# A nanobody against an ABM domain-containing protein

The target is an ABM domain-containing protein from Myxococcota, possibly one domain of a longer chain.

Target sequence: MANMVIAVYRPREGHEARLLEVVREHVPALRRLGLATARPPVVLRAKDGSLLEIFEWVSAEAVEKAHHHPEVQKLWARFEEVCEWTPLGALEEAKVPFSHFDLVEF

Starting nanobody: EVKLVESGGGLVQPGGSLRLSCAASGSISNLYIMGWYRQTPGKQRDLVADIKVRGSTNYGDSVKGRFTISRDNTKNTVYLQMNSLKPEDTAVYYCYGARPGGRPYWGQGTQVTVSS

Modelled complex:
């Protein structure tokens, strides 16, 4: 069963542009590998510079396959170089109703 | 399949110490984050502490300065050193962990009771 996910990337100081490059490549790579659906991702920027990527896995099995796929592992290692994955709740926007973000387009 | 196994809970007097352990088993080799939540009956689970693979930590306000989280990445094991325990720390403590992009895994929970 397909499922939506919100990933939050807090860029390491000085790596904001590199993070954007990795995010641009992320869902297209997953789609090419059959792991993400054709649903376009939504990418948002929070006030603290974090990026949110909202996308759809084709299934729970796709997540498991991703963890064992060498190409995905390399891509996620690039994320580790430029950012930290953080909880959605750590964002200031998560503390209020009607959270507002800037849209990021590629 | 990933299975999280907690140990180290028990009964302790106020002011005492306990050390919790949680080991991940199965084929998983890269938990990005591991940590602990606690729950009292009728309440939601509250964050106690978590630690990321590179060592970045996060603590709940009520335990900051008293509890220390650490991890051994080669064993996929997380530890919680709990010092200066108070009756308010009484709860079921749940280990959790997550891989990048994945849903969190939860342990079965271990009871910590702080009582005279």
């Amino acid at each position: 069963m397909a499922n939506m996910v919100i990933a939050v990337y807090r860029p390491r100081e000085g790596h904001e542009a590199r993070l954007l490059e990795v995010v641009r490549e992320h869902v297209p790579a997953l789609r090419r590998l059959g792991l993400a659906t054709a649903r376009p991702p939504v990418v948002l920027r929070a006030k603290d510079g974090s990026l949110l990527e909202i996308f759809e896995w084709v299934s729970a099995e796709a997540v498991e396959k991703a963890h064992h796929h060498p190409e995905v592992q390399k891509l996620w290692a690039r994320f580790e170089e430029v950012c930290e994955w953080t909880p959605l709740g750590a964002l200031e926007e998560a503390k209020v109703p009607f959270s507002h973000f800037d849209l990021v387009e590629f | 399949e990933v299975k999280l196994v907690e140990s180290g809970g028990g009964l302790v007097q106020p002011g005492g110490s306990l050390r919790l352990s949680c080991a991940a088993s199965g084929s998983i080799s890269n938990l990005y984050i591991m940590g602990w939540y606690r729950q009292t009956p009728g309440k939601q689970r509250d964050l106690v502490a978590d630690i990321k693979v590179r060592g970045s930590t996060n603590y709940g306000d009520s335990v900051k300065g008293r509890f220390t989280i650490s991890r051994d990445n080669t064993k996929n094991t997380v530890y919680l050193q709990m010092n200066s325990l108070k009756p308010e720390d009484t709860a079921v403590y749940y280990c959790y962990g997550a891989r990048p992009g994945g849903r969190p895994y939860w342990g079965q929970g271990t009871q910590v009771t702080v009582s005279s």

All structures are models, and whether a change strengthens, weakens or preserves binding is computed, not measured. Numbering runs sequentially along each chain, without an antibody scheme.

In the starting binder, Tyr32 of CDR1 rests on target Glu80 and Trp85 and hydrogen-bonds to the Trp85 backbone. In CDR2, Lys52 bonds to that backbone too and pairs with target Glu84. Binder Arg54 meets target Glu80 through packing, a salt bridge and a backbone hydrogen bond, but lies near the target's positive Arg12. In CDR3, Arg99 pairs with target Glu64 and leans on His67, while Pro100 lies against target His67, Trp76 and Trp85, its backbone bonded to His67.

Each variant is compared with the reference, the best design so far.

## p.Asn30Arg, p.Arg54Ser and p.Arg103Gly

With these swaps, predicted affinity is maintained, and the starting design remains the reference. Binder Ser54 gives up arginine's hold on target Glu80, but Arg30 forms a new salt bridge there, which may compensate. Binder Arg103 only grazes target Asn3, so glycine has little to lose.

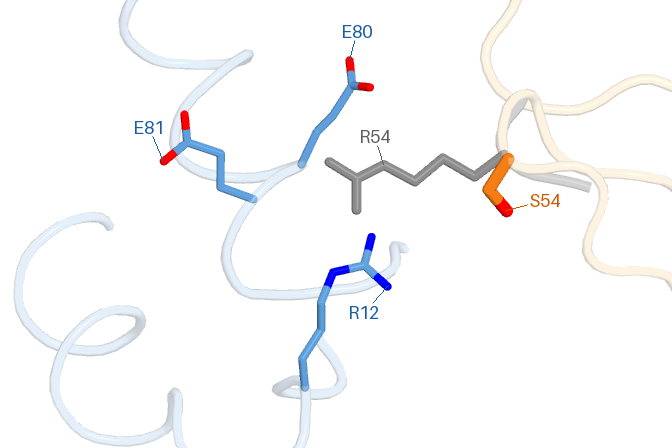
The p.Arg54Ser swap near target Arg12, Glu80 and Glu81, with the old side chain gray, the new one orange and target residues blue. Dashes in these pictures mark polar contacts in a single prediction; the text goes by what most predictions agree on, which may be fewer bonds.

## p.Lys52Arg, p.Val53Arg and p.Arg99Tyr

Compared with the reference, this variant shows a predicted gain in affinity. Binder Arg52 keeps lysine's bonds and adds packing on target Glu84. Arg53 packs and pairs with target Glu80, which valine hardly reaches. Binder Tyr99 stays on target His67 but forfeits the Glu64 salt bridge, and binder Ile28 settles against target His68.

Arginine's broad, positive tip plausibly suits the acidic patch, though this comparison cannot divide the credit. All three swaps are carried forward.

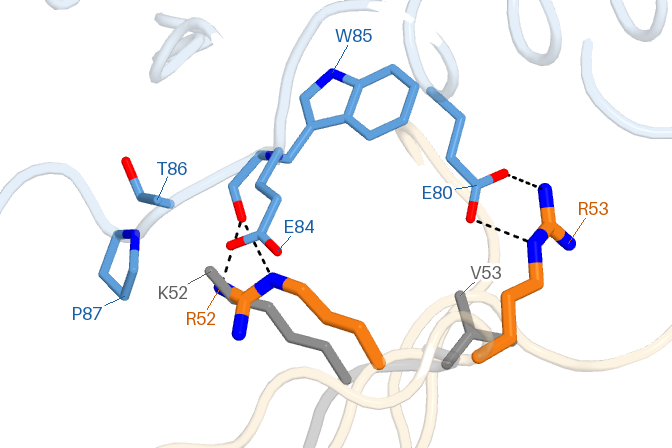
The p.Lys52Arg and p.Val53Arg swaps beside target Glu80, Glu84, Trp85, Thr86 and Pro87.

## p.Arg54Glu

Predicted affinity decreases after this swap. The binder escapes target Arg12 but loses its packing and backbone bond at Glu80, and Glu54 now sits near the target's negative Glu84. Binder Ser56 also loses its hydrogen bond to Glu84. An acid seems poorly suited to this neighborhood.

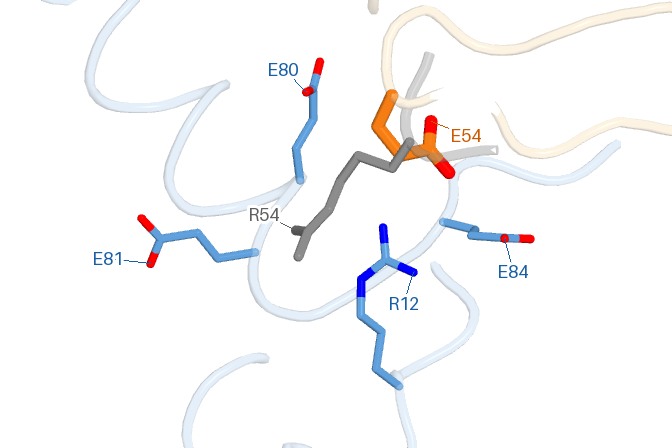
The p.Arg54Glu swap among target Arg12, Glu80, Glu81 and Glu84.

## p.Arg53Lys, p.Arg54Val and p.Gly102Ser

For this variant, association is predicted to be less favorable than for the reference. Neither binder Lys53 nor Val54 holds the target steadily, so positive charge alone does not secure the Glu80 salt bridge here. Binder Tyr32 also leaves target Glu80, and Ser56 releases target Glu84. Binder Ser102, like glycine, merely brushes target Val63.

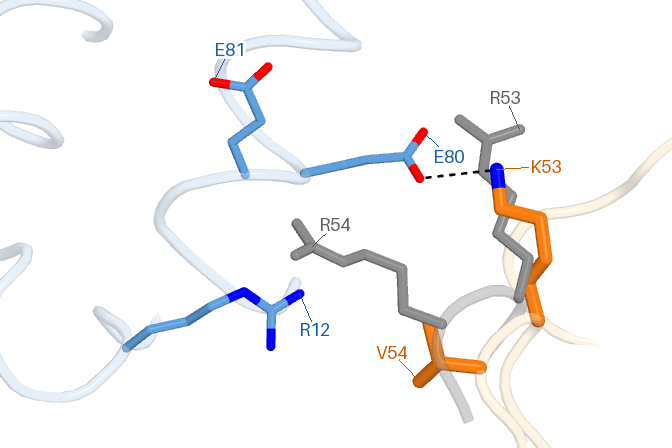
The p.Arg53Lys and p.Arg54Val swaps near target Arg12, Glu80 and Glu81.

## p.Arg53Val

Restoring valine worsens predicted affinity. The binder's short, neutral side chain scarcely reaches target Glu80, losing both packing and salt bridge. This isolated reversal supports a contribution from Arg53 to the earlier gain.

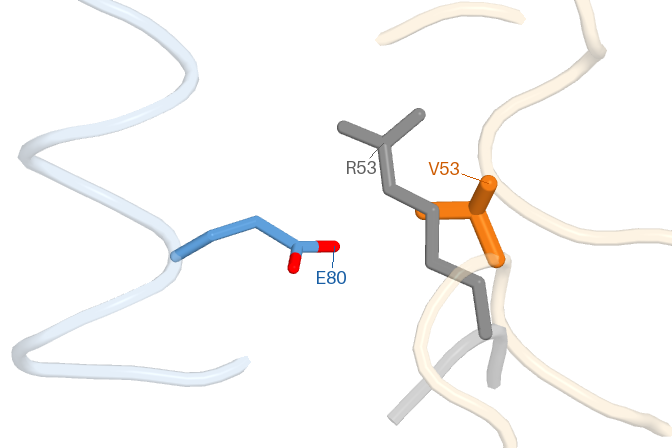
The p.Arg53Val swap opposite target Glu80.

## p.Arg52Ser, p.Arg53Ala and p.Tyr99Ala

Against the reference, this variant shows a large predicted loss of affinity, and no reliable binding geometry emerges. The swaps remove the binder side chains that pair with target Glu84 and Glu80 and lean on His67. Small replacements probably cannot span those gaps, but their separate costs are unknown.

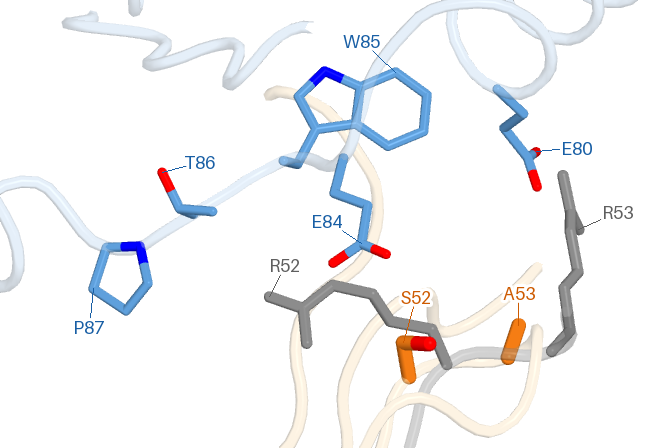
The p.Arg52Ser and p.Arg53Ala swaps beside target Glu80, Glu84, Trp85, Thr86 and Pro87.

## p.Tyr32Arg, p.Arg53Leu and p.Pro100Lys

Predicted affinity falls sharply, and the binder's placement becomes uncertain. In the reference, binder Tyr32 and Pro100 both rest on target Trp85, with Pro100 also against Trp76. Flexible, charged chains may fit this aromatic surface badly, and binder Leu53 cannot form a salt bridge with target Glu80.

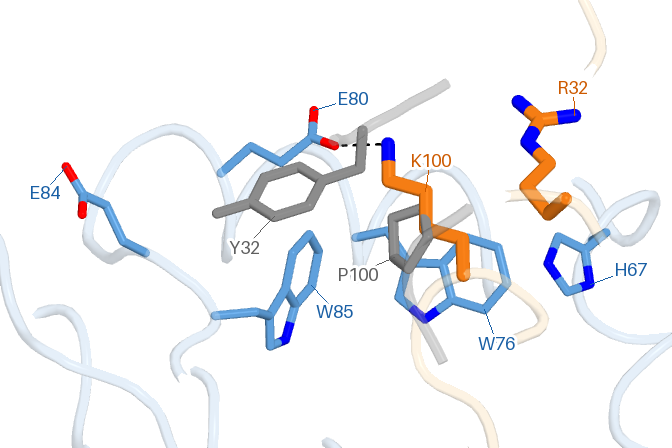
The p.Tyr32Arg and p.Pro100Lys swaps near target His67, Trp76, Glu80, Glu84 and Trp85.

## p.Ile28Tyr

Modelled association is on par with the reference, which is retained. Binder Ile28 lies against target His68, whereas tyrosine packs on target His67 and Gln73, hydrogen-bonding to Gln73 and the His67 backbone. The added bonds bring no clear benefit, perhaps because they replace bonds to water.

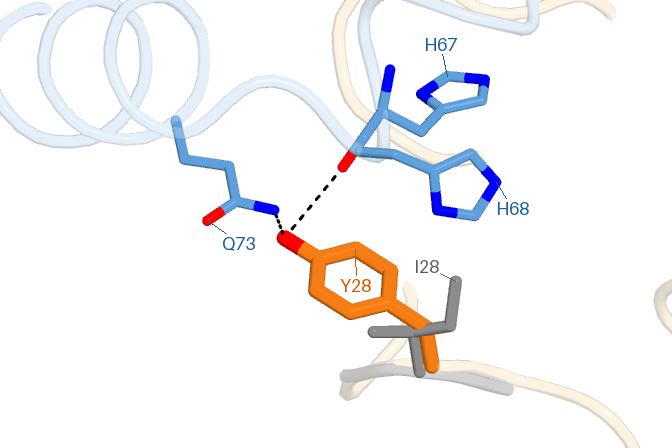
The p.Ile28Tyr swap near target His67, His68 and Gln73.

## p.Tyr105Thr

Predicted affinity holds steady, and the swap is not kept. Binder Tyr105 only skims target Glu64, and threonine makes no lasting contact, so the ring appears dispensable for recognition.

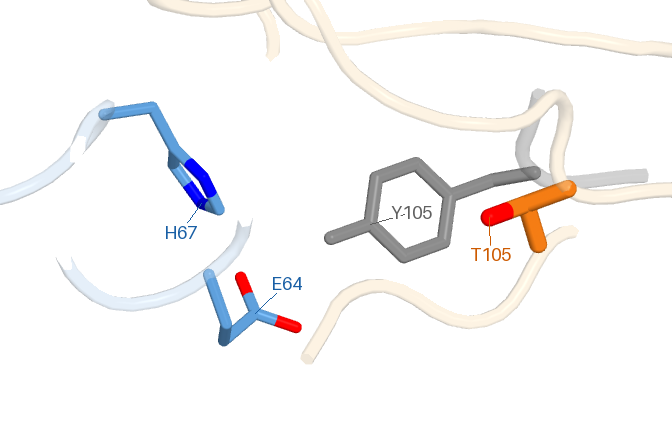
The p.Tyr105Thr swap near target Glu64 and His67.

## p.Ile28Val, p.Arg54Ile and p.Pro100Lys

Relative to the reference, this variant suffers a large predicted loss of affinity, with no dependable model of the complex. The swaps alter binder residues that touch target His68, Glu80, Trp76 and Trp85. Lys100 again accompanies a steep drop, hinting that the tryptophans prefer proline's compact ring, although that swap is never tested alone.

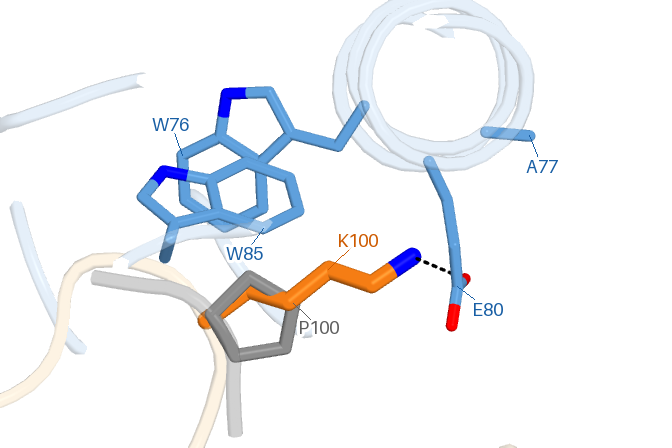
The p.Pro100Lys swap near target Trp76, Ala77, Glu80 and Trp85.

## p.Arg52Tyr

Computed affinity decreases with this swap. Binder Tyr52 preserves the packing on target Glu84 and the bond to the Trp85 backbone, but lacks the salt bridge. Charge pairing therefore appears to matter at this position.

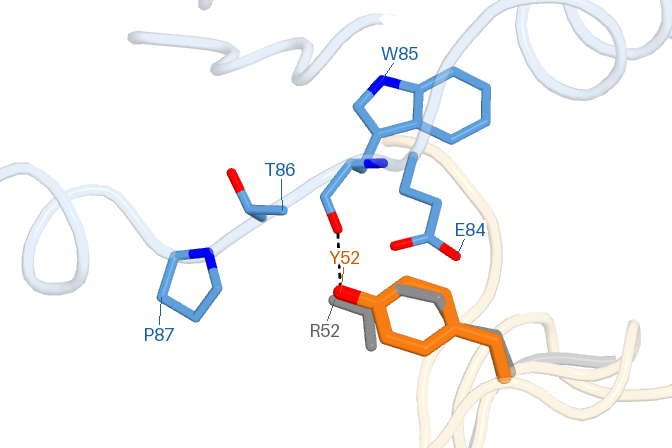
The p.Arg52Tyr swap beside target Glu84, Trp85, Thr86 and Pro87.

## p.Tyr32Leu, p.Gly101Arg and p.Gly102Asn

Association is predicted to be strongly disfavored, and the binder finds no well-defined position. Binder Leu32 lacks the ring and hydroxyl that tyrosine presents to target Glu80 and Trp85. The binder glycines, which just graze target Val63, give way to a charged and a polar side chain that may be costly to bury. Any of the swaps could be responsible.

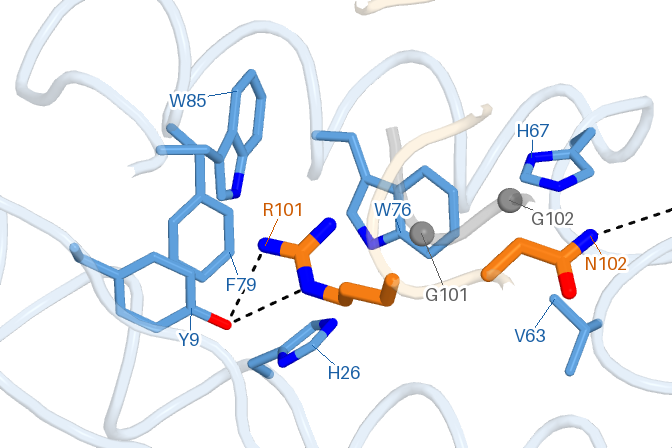
The p.Gly101Arg and p.Gly102Asn swaps among target Tyr9, His26, Val63, His67, Trp76, Phe79 and Trp85.

## p.Tyr32Phe

Removing this hydroxyl worsens predicted affinity. Binder Phe32 still rests on target Glu80 and Trp85, but the hydrogen bond to the Trp85 backbone is gone. Binder Ile28 and Arg52 also lose their packing on target His68 and Glu84, respectively, suggesting that the bond helps seat the surrounding loops.

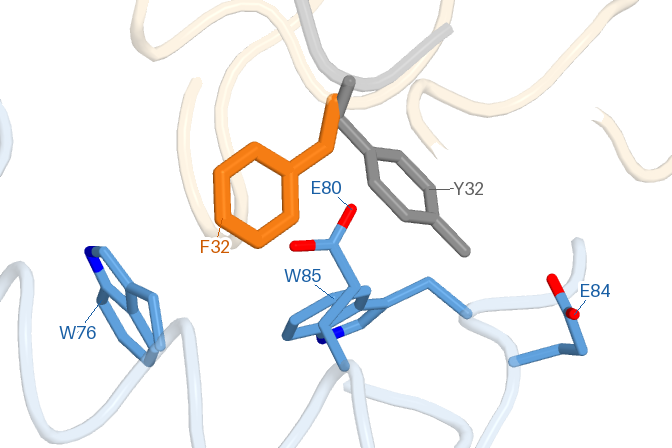
The p.Tyr32Phe swap near target Trp76, Glu80, Glu84 and Trp85.

## p.Arg52Ser, p.Arg53Ile and p.Asn58Tyr

Compared with the reference, this variant shows a steep predicted loss of affinity, and its docking is unresolved. Binder Asn58 has no stable target contact to lose. The likelier cause is removal of the arginines that pair with target Glu84 and Glu80, though a cost from tyrosine cannot be excluded.

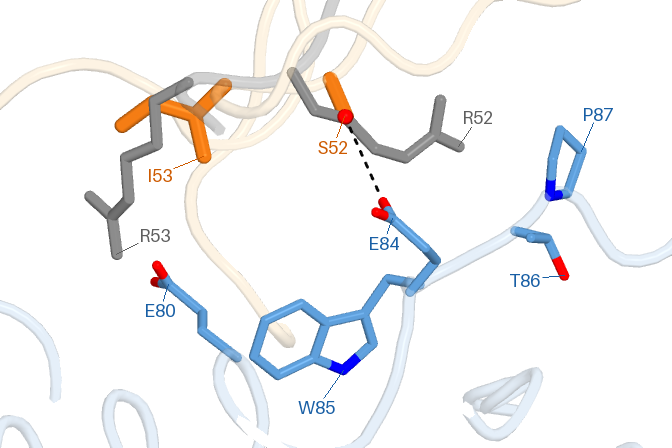
The p.Arg52Ser and p.Arg53Ile swaps beside target Glu80, Glu84, Trp85, Thr86 and Pro87.

## p.Arg54Trp

Predicted affinity declines after this swap. Binder Trp54 still packs on target Glu80 and avoids the like-charge encounter with Arg12, but makes no bond to the Glu80 backbone. Arginine's polar interactions apparently outweigh that repulsion.

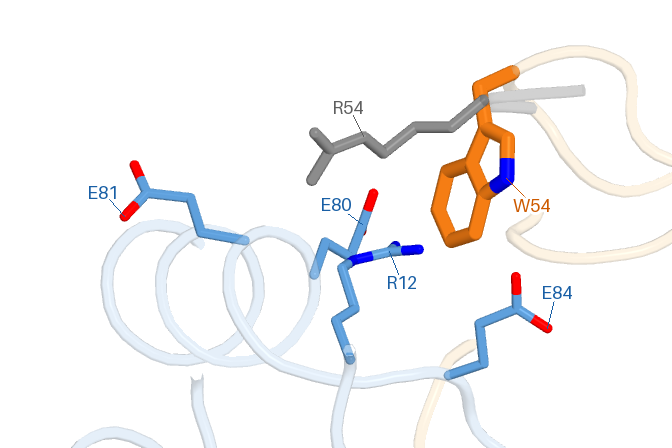
The p.Arg54Trp swap among target Arg12, Glu80, Glu81 and Glu84.

## p.Gly101Phe

For this variant, predicted association is strongly favored over the reference. Where binder Gly101 only brushes target Val63, phenylalanine packs among target Ala7, Tyr9, His26, Phe55, Trp57, Trp76 and Trp85.

These residues outline a largely aromatic pocket between strands and helices. A neutral ring can fill it without burying a charge, which probably explains the gain and may be why the Arg101 variant shows no such benefit. The swap is carried forward.

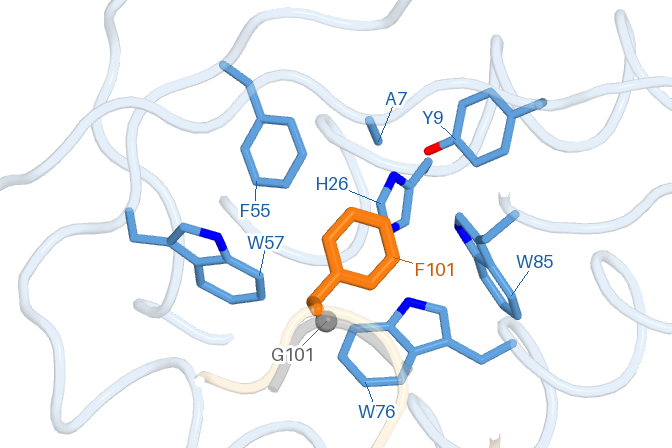
The p.Gly101Phe swap among target Ala7, Tyr9, His26, Phe55, Trp57, Trp76 and Trp85.

## p.Tyr105Trp

Predicted affinity is maintained, and the reference stands. Binder Trp105 touches target Glu64 as faintly as tyrosine does. As with threonine, a change of size seems to matter little at this peripheral position.

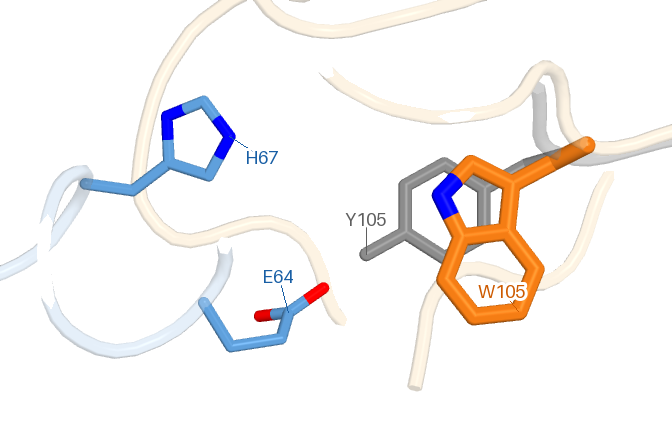
The p.Tyr105Trp swap near target Glu64 and His67.

## p.Arg53Phe

Against the reference, this variant shows a predicted loss of affinity. Binder Phe53 hardly meets target Glu80, and the salt bridge disappears. A large neutral side chain, like the smaller valine, seems unable to replace the ion pair.

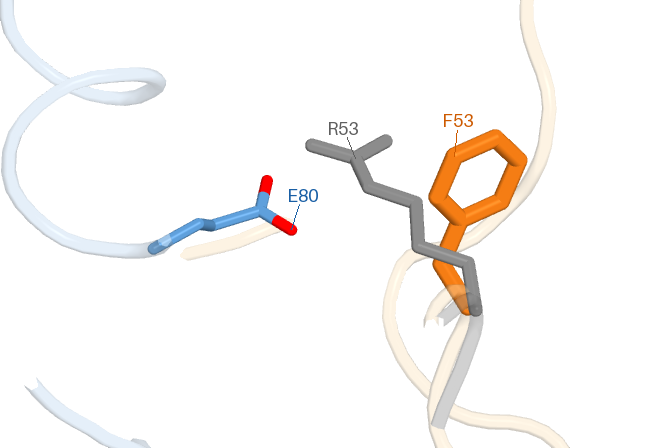
The p.Arg53Phe swap opposite target Glu80.

## The resulting design

The best design carries p.Lys52Arg, p.Val53Arg, p.Arg99Tyr and p.Gly101Phe. It is predicted to bind far better than the starting nanobody, with moderate confidence in the modelled interface.

Final sequence: EVKLVESGGGLVQPGGSLRLSCAASGSISNLYIMGWYRQTPGKQRDLVADIRRRGSTNYGDSVKGRFTISRDNTKNTVYLQMNSLKPEDTAVYYCYGAYPFGRPYWGQGTQVTVSS

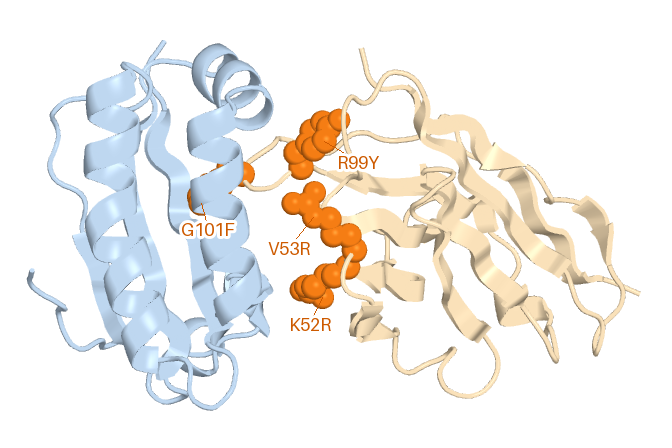
The final complex, with the target pale blue, the binder pale orange and side chains that differ from the start as orange spheres.

## What this target wants from a binder

The predictions favor an aromatic ring in the target's pocket, supplied by binder Phe101, with Pro100 alongside on target Trp76 and Trp85. At the acidic patch they favor binder Arg52 and Arg53, paired with target Glu84 and Glu80, and Arg54 bonded to the Glu80 backbone. Binder position 32 does best with tyrosine, offering both a ring and a hydroxyl to target Trp85.

Binder Tyr99 covers target His67, although its own contribution is not isolated. Binder position 28 accepts isoleucine or tyrosine, and 105 tolerates small or large residues.

The predictions argue against neutral side chains at binder positions 52 and 53, an acid at 54 and loss of the Tyr32 hydroxyl. More tentatively, since the evidence comes from combined swaps, they discourage positive charge at 100 or 101, facing the target's aromatic surface.